Interviewer: An arginine juts from a helix beside a largely hydrophobic patch on our target, the acetolactate synthase small subunit.

The target sequence is: MTKHTLSVHLENKAGALVRVAALFSRRGFNIESLAVGPADEPGTSHMSIAVCVDERPLEQIVQQLSKLVNVISVQESSA

The starting antibody Fv is: VH: EVKLLESGPGLVAPSESLSITCTISGFPLSLYGISWIRQPPGKGLEWLGVISSDGETDFNSLFKSRLSITRDNSKSQVFLEMDSLQTDDTAMYYCAKMFFGLGMDYWGQGTSVTVSS VL: EIVMTQSPKFMSTSIGDRVNITCKATQNDDLVATWYQQKPGQSPQALIFLSRFRYTGVPARFTGSGSGTDFTLTINNVKSEDLADYFCLQLLSSPYTFGSGTKLEIK

Predicted starting complex, target first:
């Protein structure tokens, strides 16, 4: 188990951030820390999520996040 | 300091229209959405709608046919318009700053609207 | 639309007590709850988002828990200033819906 930080770029639409957070809860993962701020593109935001997981589940989470409505992109960033 | 202040007519005759102005300070309106919520006397909270930072709107379906929400970023203002008011539209009306789809983190003090002949 | 049912509707408690307020949703979805406090004569103030994170400035004695359709706001070591109405909110699906509210009274 290692700490990973994900950067999620998303549209500011109903349920967008909630669906991102719900995915971690559904998978039984605890969000260690969370930061949200506006992005450069109007009507969008960046969400930084820190979790402790193994690499294989992390890849699955990234793929699932990328399919969510109003998610523009997902990147892993160094912790 | 984040502040929101509602300004409305106080009293509206039945079948007339309501206009409320939300004036904001302490945050860049261009980056945030604003929701409108009302609270009838002695009752709970009803979400009316939201205007996002890009100008897109979403309305509660119960009110959608009667509502308009617009924004003027240069004046730091958001506007609520509601048509065809009836006595059961009597309520305290609030504007609130959206925290990126996580809720409303700052609320105005509200403005009271009474619909009475 | 998602209905949020709160219980209890009224609660009377003593300073120093621990209080639990619950909120249940009508749909079996992966919901989260946002919690608000409304003191007499005031507008609502934000307490908890994403079921468990405190908004800036919220005292640590306010905690949130729950998942799925069942959510709890816990007030530890109740203080006299906690006299208020408490509301939950869901933001997954439009229209956003508030719970019916819980009135907390201090003996």
């Amino acid at each position: 188990m290692t700490k990973h930080t994900l950067s999620v770029h998303l549209e500011n639409k109903a349920g967008a951030l909630v669906r991102v957070a719900a995915l971690f809860s559904r998978r039984g993962f605890n969000i260690e820390s969370l930061a949200v701020g506006p992005a450069d593109e109007p009507g969008t935001s960046h969400m930084s999520i820190a979790v402790c997981v193994d690499e294989r589940p992390l890849e699955q989470i990234v793929q699932q996040l990328s399919k969510l409505v109003n998610v523009i992109s997902v990147q892993e960033s160094s912790a | 300091e984040v502040k929101l202040l509602e300004s409305g007519p106080g009293l509206v005759a039945p079948s007339e229209s309501l206009s409320i102005t939300c004036t904001i300070s302490g945050f860049p309106l261009s980056l945030y959405g604003i929701s409108w919520i009302r609270q009838p006397p002695g009752k709970g909270l009803e979400w009316l709608g939201v205007i996002s930072s890009d100008g897109e709107t979403d309305f509660n379906s119960l009110f959608k046919s009667r509502l308009s929400i617009t924004r003027d970023n240069s004046k730091s203002q958001v506007f609520l318009e509601m048509d065809s008011l009836q006595t059961d539209d009597t309520a305290m009306y609030y504007c609130a700053k959206m925290f990126f789809g996580l809720g409303m983190d700052y609320w105005g003090q509200g403005t009271s609207v009474t619909v009475s002949s | 639309e998602i209905v949020m049912t709160q219980s209890p509707k009224f609660m009377s408690t003593s300073i120093g007590d621990r209080v639990n307020i619950t909120c249940k949703a009508t749909q079996n979805d992966d919901l989260v709850a946002t919690w608000y406090q409304q003191k007499p004569g005031q507008s609502p103030q934000a307490l908890i988002f994403l079921s468990r994170f405190r908004y800036t400035g919220v005292p640590a004695r306010f905690t949130g828990s729950g998942s799925g359709t069942d959510f709890t706001l816990t007030i530890n070591n109740v203080k006299s200033e906690d006299l208020a109405d408490y509301f939950c909110l869901q933001l997954l699906s439009s229209p956003y819906t508030f719970g019916s509210g819980t009135k907390l009274e201090i003996k």

How do they meet?

Designer: That arginine, Arg26, forms a salt bridge with light-chain Asp30. The light chain covers the target's helix around Val18, while the heavy chain lies against its strand around Pro38. Numbering is sequential along each chain. All structures and binding effects here are computed, not measured. Each variant is compared with the template, the best design so far.

Interviewer: Is light-chain valine 32 to glycine, with serine 93 to aspartate, a gain or a loss?

Designer: A large predicted loss. Val32 rests on target Val18, Ser93 has no stable contact, and the variant has no reliable placement. Neither replacement can be blamed alone.

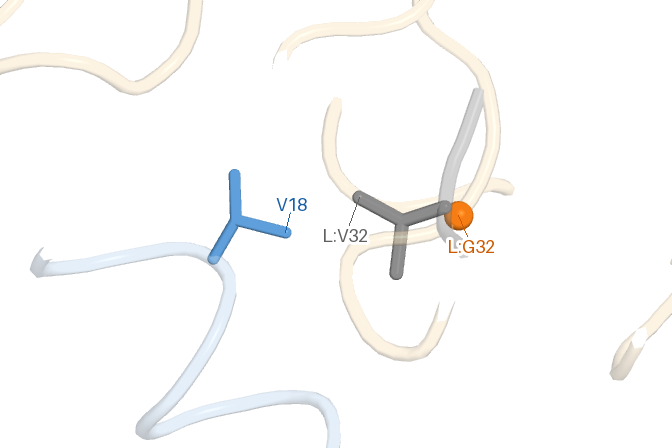
Light-chain valine 32 to glycine near target Val18, overlaid on the template's pose, with the old side chain gray, the new orange and the target blue. Here and below, any dashes link polar atoms that lie close in one sampled model; the description keeps to bonds found in a majority of the models.

Interviewer: Does light-chain aspartate 29 to isoleucine, with valine 32 to glycine, push affinity up or down?

Designer: Up, by prediction, making this the template. Both new residues graze target Val18. Light-chain Arg52 loses its hydrogen bonds, but light-chain Leu31 and Leu50 gain packing on target Ala21 and Val18 respectively, as does heavy-chain Tyr32 on Pro38. Glycine's effect seems to depend on its accompanying replacement.

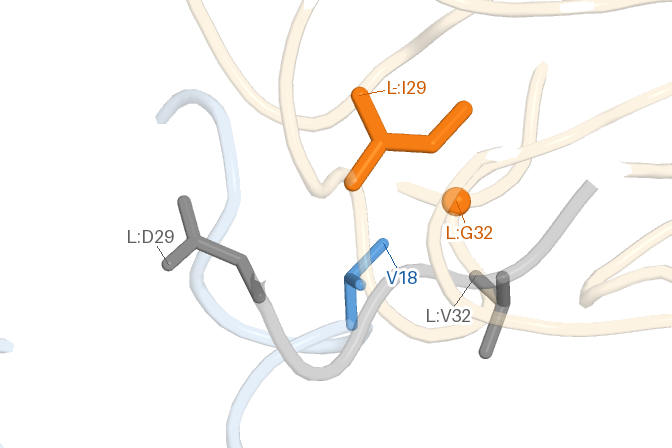
Light-chain valine 32 to glycine and aspartate 29 to isoleucine, with target Val18.

Interviewer: Does heavy-chain phenylalanine 100 to serine, with light-chain aspartate 30 to tryptophan, compromise recognition?

Designer: Yes, severely, with no dependable complex predicted. Phe100 covers target Val36, Gly37, Pro38 and Ser45, and Asp30 pairs with Arg26. Losing either ring or charge could be responsible.

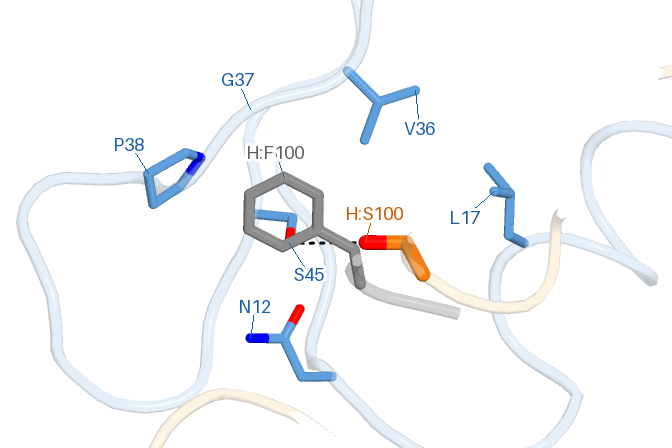
Heavy-chain phenylalanine 100 to serine, with target Val36, Gly37, Pro38 and Ser45.

Interviewer: Is binding preserved with heavy-chain tyrosine 32 to asparagine and light-chain leucine 50 to phenylalanine?

Designer: No, predicted binding falls sharply, and placement becomes uncertain. Asparagine may be too small to cover target Pro38, or phenylalanine too bulky against Val18 and Ala21.

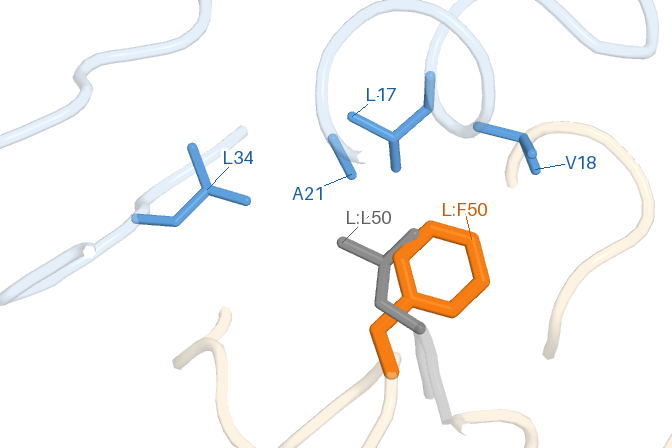
Light-chain leucine 50 to phenylalanine, with target Leu17, Val18, Ala21 and Leu34.

Interviewer: Quick check on light-chain leucine 92 to tyrosine with serine 93 to glutamate: gain, loss or wash?

Designer: A predicted wash, so the template stays. Tyr92 gives up packing on target Val18 but keeps the backbone hydrogen bond to Gly15. Position 93 just brushes Ala14 either way.

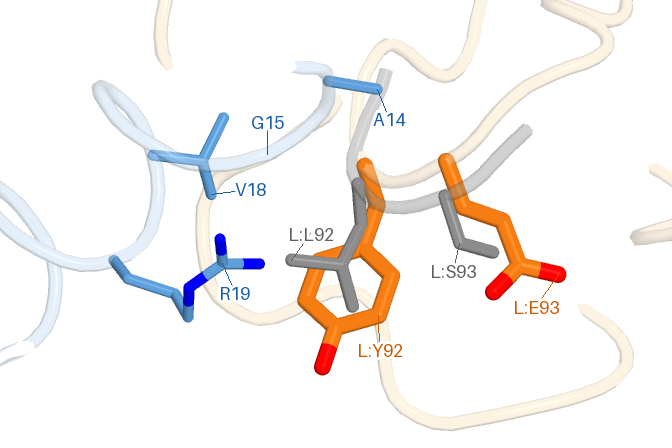
Light-chain leucine 92 to tyrosine and serine 93 to glutamate, with target Ala14, Gly15, Val18 and Arg19.

Interviewer: Is light-chain leucine 91 to valine a gain or a loss?

Designer: A predicted gain, and it carries forward. Leucine's backbone hydrogen bond to target Gly15 gives way to faint contact with Gly15 and Val18, so the contacts don't explain the improvement.

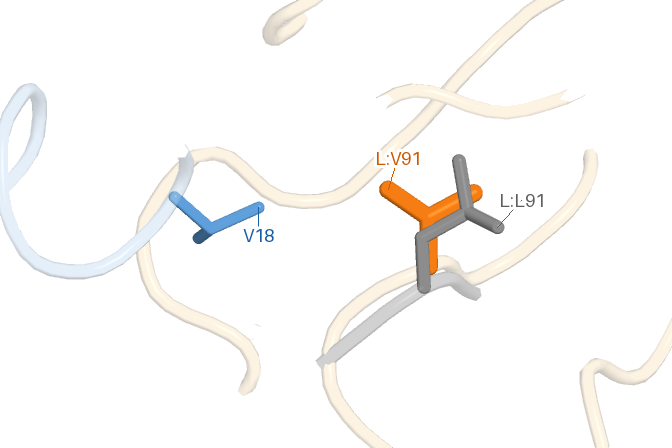
Light-chain leucine 91 to valine, with target Val18.

Interviewer: Does heavy-chain serine 52 to glycine, with light-chain aspartate 30 to glutamate, move affinity up or down?

Designer: Up, as modelled, and both enter the template. The longer glutamate still meets target Ala22 and Arg26, while position 52 has no lasting contact either way. Light-chain Leu31 gains packing on target Ala22, and Phe49 on Leu34, though heavy-chain Glu56 loses a salt bridge to Lys13. The credit can't be divided.

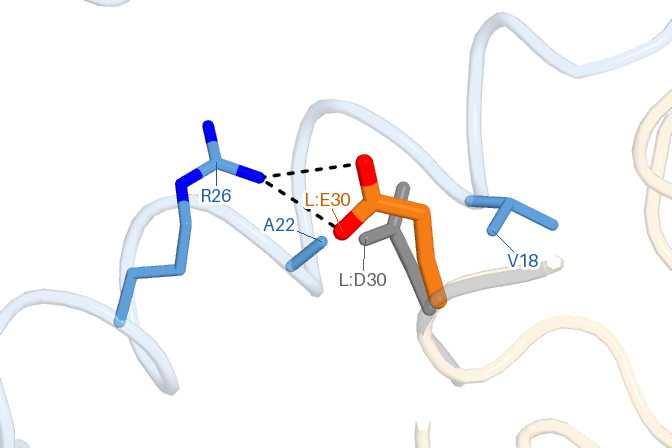
Light-chain aspartate 30 to glutamate, with target Val18, Ala22 and Arg26.

Interviewer: Does heavy-chain glycine 101 to valine compromise recognition?

Designer: Yes, greatly, in the prediction. Glycine skims target Leu17 and Val18, whereas valine skims Ala14. The Arg26 salt bridge disappears, as does light-chain Val91's backbone bond to Gly15, present again in the template. Added bulk probably disturbs the fit.

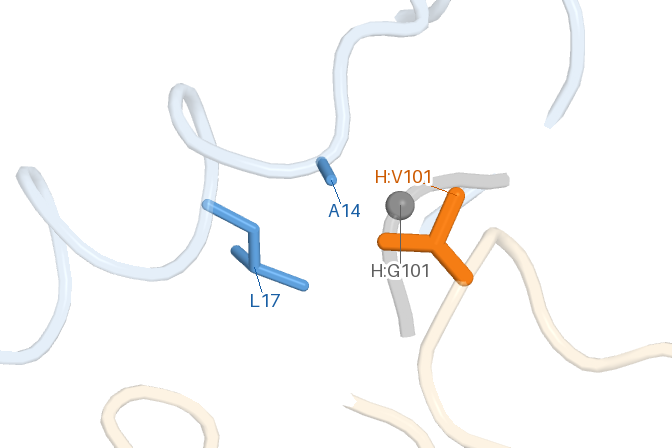
Heavy-chain glycine 101 to valine, with target Ala14 and Leu17.

Interviewer: Is binding preserved with heavy-chain leucine 31 to threonine and light-chain leucine 31 to isoleucine?

Designer: Essentially preserved, by prediction, and the template is unchanged. Threonine still rests on target Pro38, and isoleucine on Ala21 and Ala22, suggesting some freedom of shape.

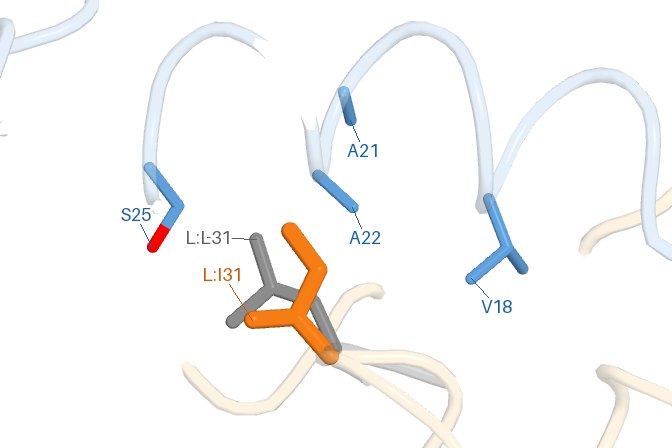
Light-chain leucine 31 to isoleucine, with target Val18, Ala21, Ala22 and Ser25.

Interviewer: Heavy-chain tyrosine 32 to phenylalanine: gain, loss or wash?

Designer: A large computed loss. Only the hydroxyl goes, yet the ring no longer holds against target Pro38. That hydroxyl may help position it.

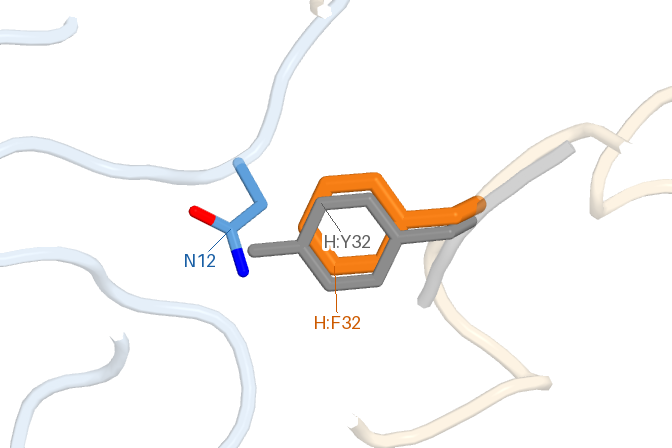
Heavy-chain tyrosine 32 to phenylalanine near target Asn12, with the template overlaid on the variant's pose.

Interviewer: Is heavy-chain tyrosine 32 to asparagine, with light-chain serine 94 to aspartate, a gain or a loss?

Designer: A large predicted loss, without a trustworthy pose. The ring on target Pro38 goes, and a charge replaces a serine that grazes Ala14. Either could matter.

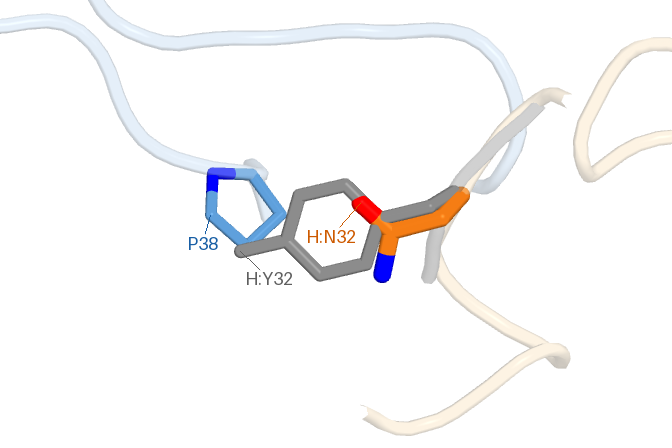
Heavy-chain tyrosine 32 to asparagine near target Pro38, overlaid on the template's pose.

Interviewer: And heavy-chain tyrosine 32 to asparagine with light-chain tyrosine 96 to phenylalanine: affinity up or down?

Designer: Far down, as computed, with placement again unresolved. Tyr96 lies against target Ala14 in the template, but the recurring asparagine makes lost Pro38 packing the likelier suspect.

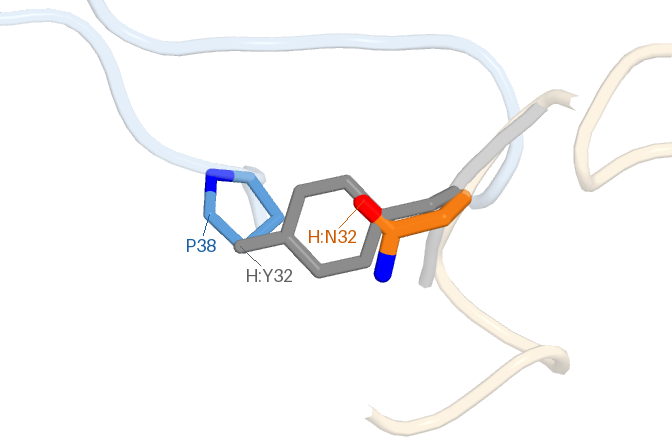
Heavy-chain tyrosine 32 to asparagine, laid onto the template's pose beside target Pro38.

Interviewer: Does heavy-chain serine 53 to histidine, with leucine 102 to isoleucine, compromise recognition?

Designer: Yes, predicted recognition suffers badly. Histidine trades serine's hydrogen bond to the target's Gly43 backbone for packing on Pro42 and Gly43, while isoleucine keeps Leu17. The binder shifts, and heavy-chain Leu31 and Asp54 lose their packing, perhaps because histidine needs more room.

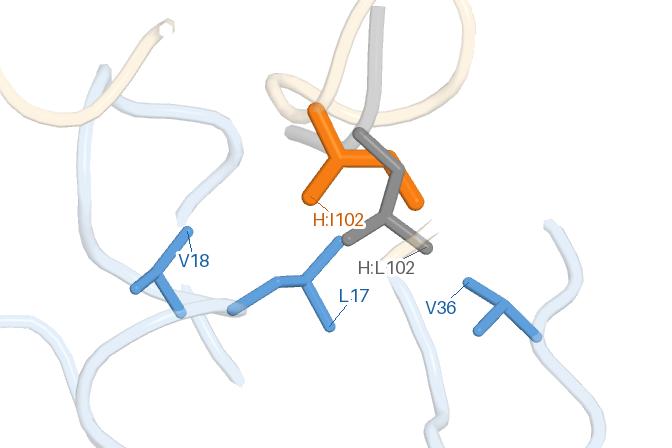
Heavy-chain leucine 102 to isoleucine, with target Leu17, Val18 and Val36.

Interviewer: Is binding preserved with heavy-chain serine 53 to alanine and light-chain glycine 32 to leucine?

Designer: No, expected binding is greatly reduced, and no convincing complex emerges. Alanine lacks the hydroxyl that bonds to target Gly43, and leucine may crowd Val18.

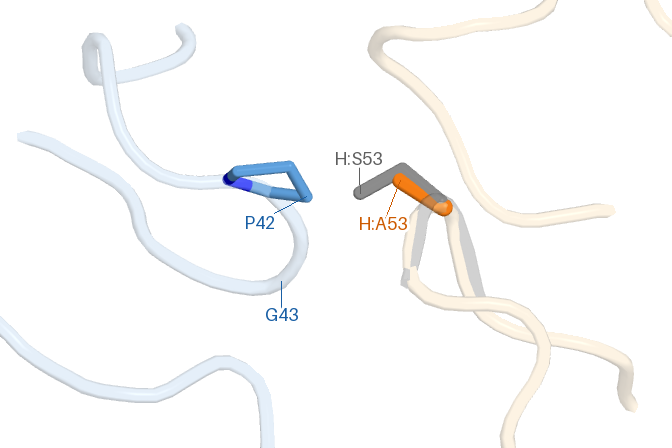
Heavy-chain serine 53 to alanine near target Pro42 and Gly43, overlaid on the template's pose.

Interviewer: Quick check on light-chain leucine 92 to glutamate: gain, loss or wash?

Designer: A large predicted loss, leaving the pose uncertain. Leucine contacts target Gly15 and Val18. Since tyrosine is tolerated in an earlier variant, charge beside hydrophobic Val18 seems a likelier problem than lost packing.

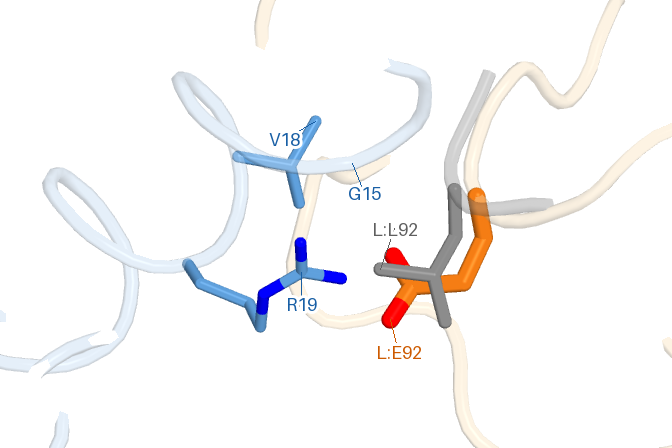
Light-chain leucine 92 to glutamate near target Gly15, Val18 and Arg19, overlaid on the template's pose.

Interviewer: Does light-chain isoleucine 29 to valine push affinity up or down?

Designer: Far down, with no reliable arrangement predicted. Isoleucine only brushes target Val18, so contacts don't explain this. It may support its own loop.

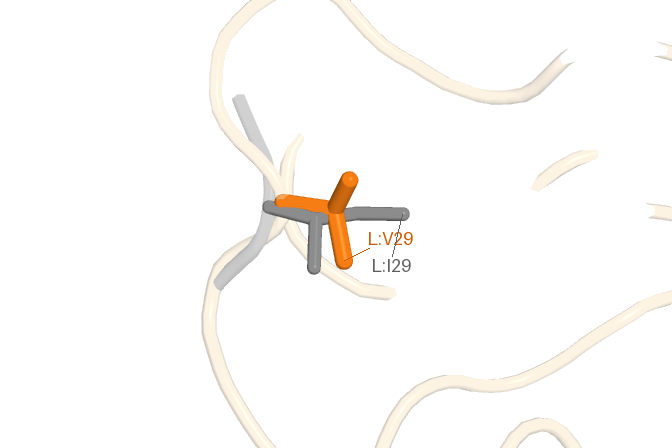
Light-chain isoleucine 29 to valine, overlaid on the template's pose, with no target residue close enough to draw.

Interviewer: Does heavy-chain phenylalanine 100 to leucine compromise recognition?

Designer: Yes, severely, as modelled. Leucine keeps target Val36 and Gly37 but misses Pro38 and Ser45. Heavy-chain Phe99 picks up Val36, yet the light chain loses its Leu34 packing and Val91's bond to Gly15. The ring's breadth appears important.

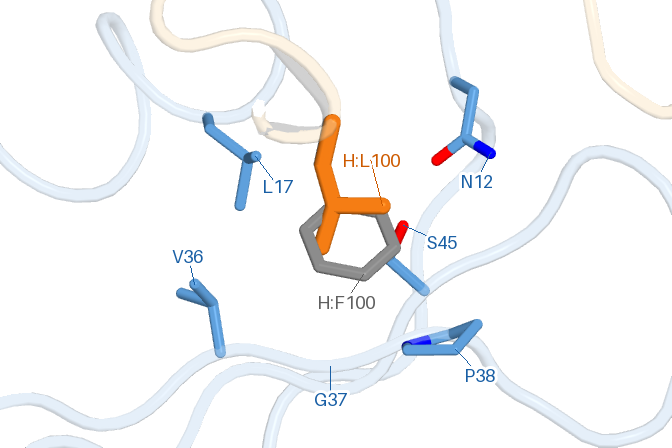
Heavy-chain phenylalanine 100 to leucine, with target Val36, Gly37, Pro38 and Ser45.

Interviewer: Is binding preserved with heavy-chain tyrosine 32 to tryptophan?

Designer: No, predicted binding drops steeply, without a settled pose. The larger ring may not fit where tyrosine meets target Pro38.

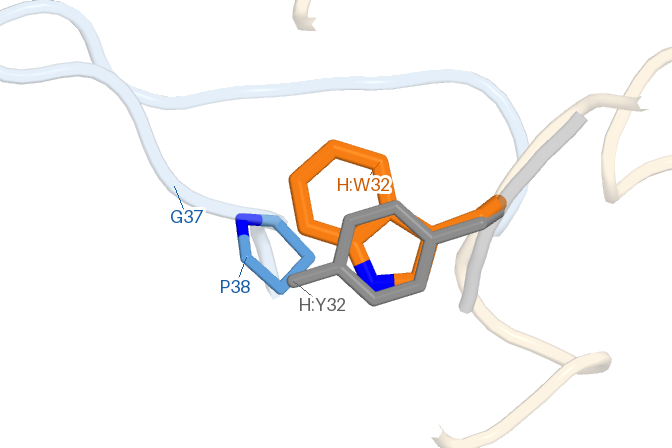
Heavy-chain tyrosine 32 to tryptophan near target Gly37 and Pro38, overlaid on the template's pose.

Interviewer: Which design is best overall?

Designer: The one carrying heavy-chain Gly52 and light-chain Ile29, Glu30, Gly32 and Val91. It is predicted to bind far better than the start, with a confidently modelled interface.

Its sequence is: VH: EVKLLESGPGLVAPSESLSITCTISGFPLSLYGISWIRQPPGKGLEWLGVIGSDGETDFNSLFKSRLSITRDNSKSQVFLEMDSLQTDDTAMYYCAKMFFGLGMDYWGQGTSVTVSS VL: EIVMTQSPKFMSTSIGDRVNITCKATQNIELGATWYQQKPGQSPQALIFLSRFRYTGVPARFTGSGSGTDFTLTINNVKSEDLADYFCLQVLSSPYTFGSGTKLEIK

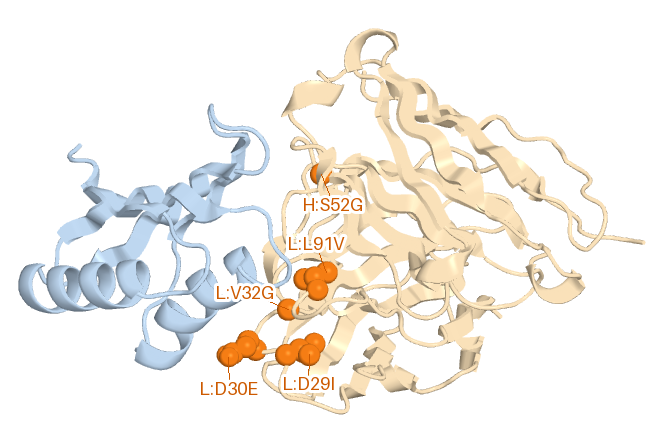
The whole final complex, with the target pale blue, the binder pale orange and side chains that differ from the start as orange spheres.

Interviewer: What does this target want from a binder?

Designer: In the heavy chain, the predictions favor Phe100 and Tyr32 against target Pro38, a small hydrogen-bonding Ser53 at Gly43, and Gly101 and a hydrophobic residue 102 beside Leu17. In the light chain, they favor an acid at 30 for target Arg26, hydrophobic side chains at 31 and 50 along the helix, Ile29 together with Gly32, and backbone bonds from Val91 and Leu92 to Gly15.

They argue against bulk at heavy-chain 101, a negative charge at light-chain 92, and assuming that similar side chains are interchangeable at heavy-chain 32, heavy-chain 100 or light-chain 29.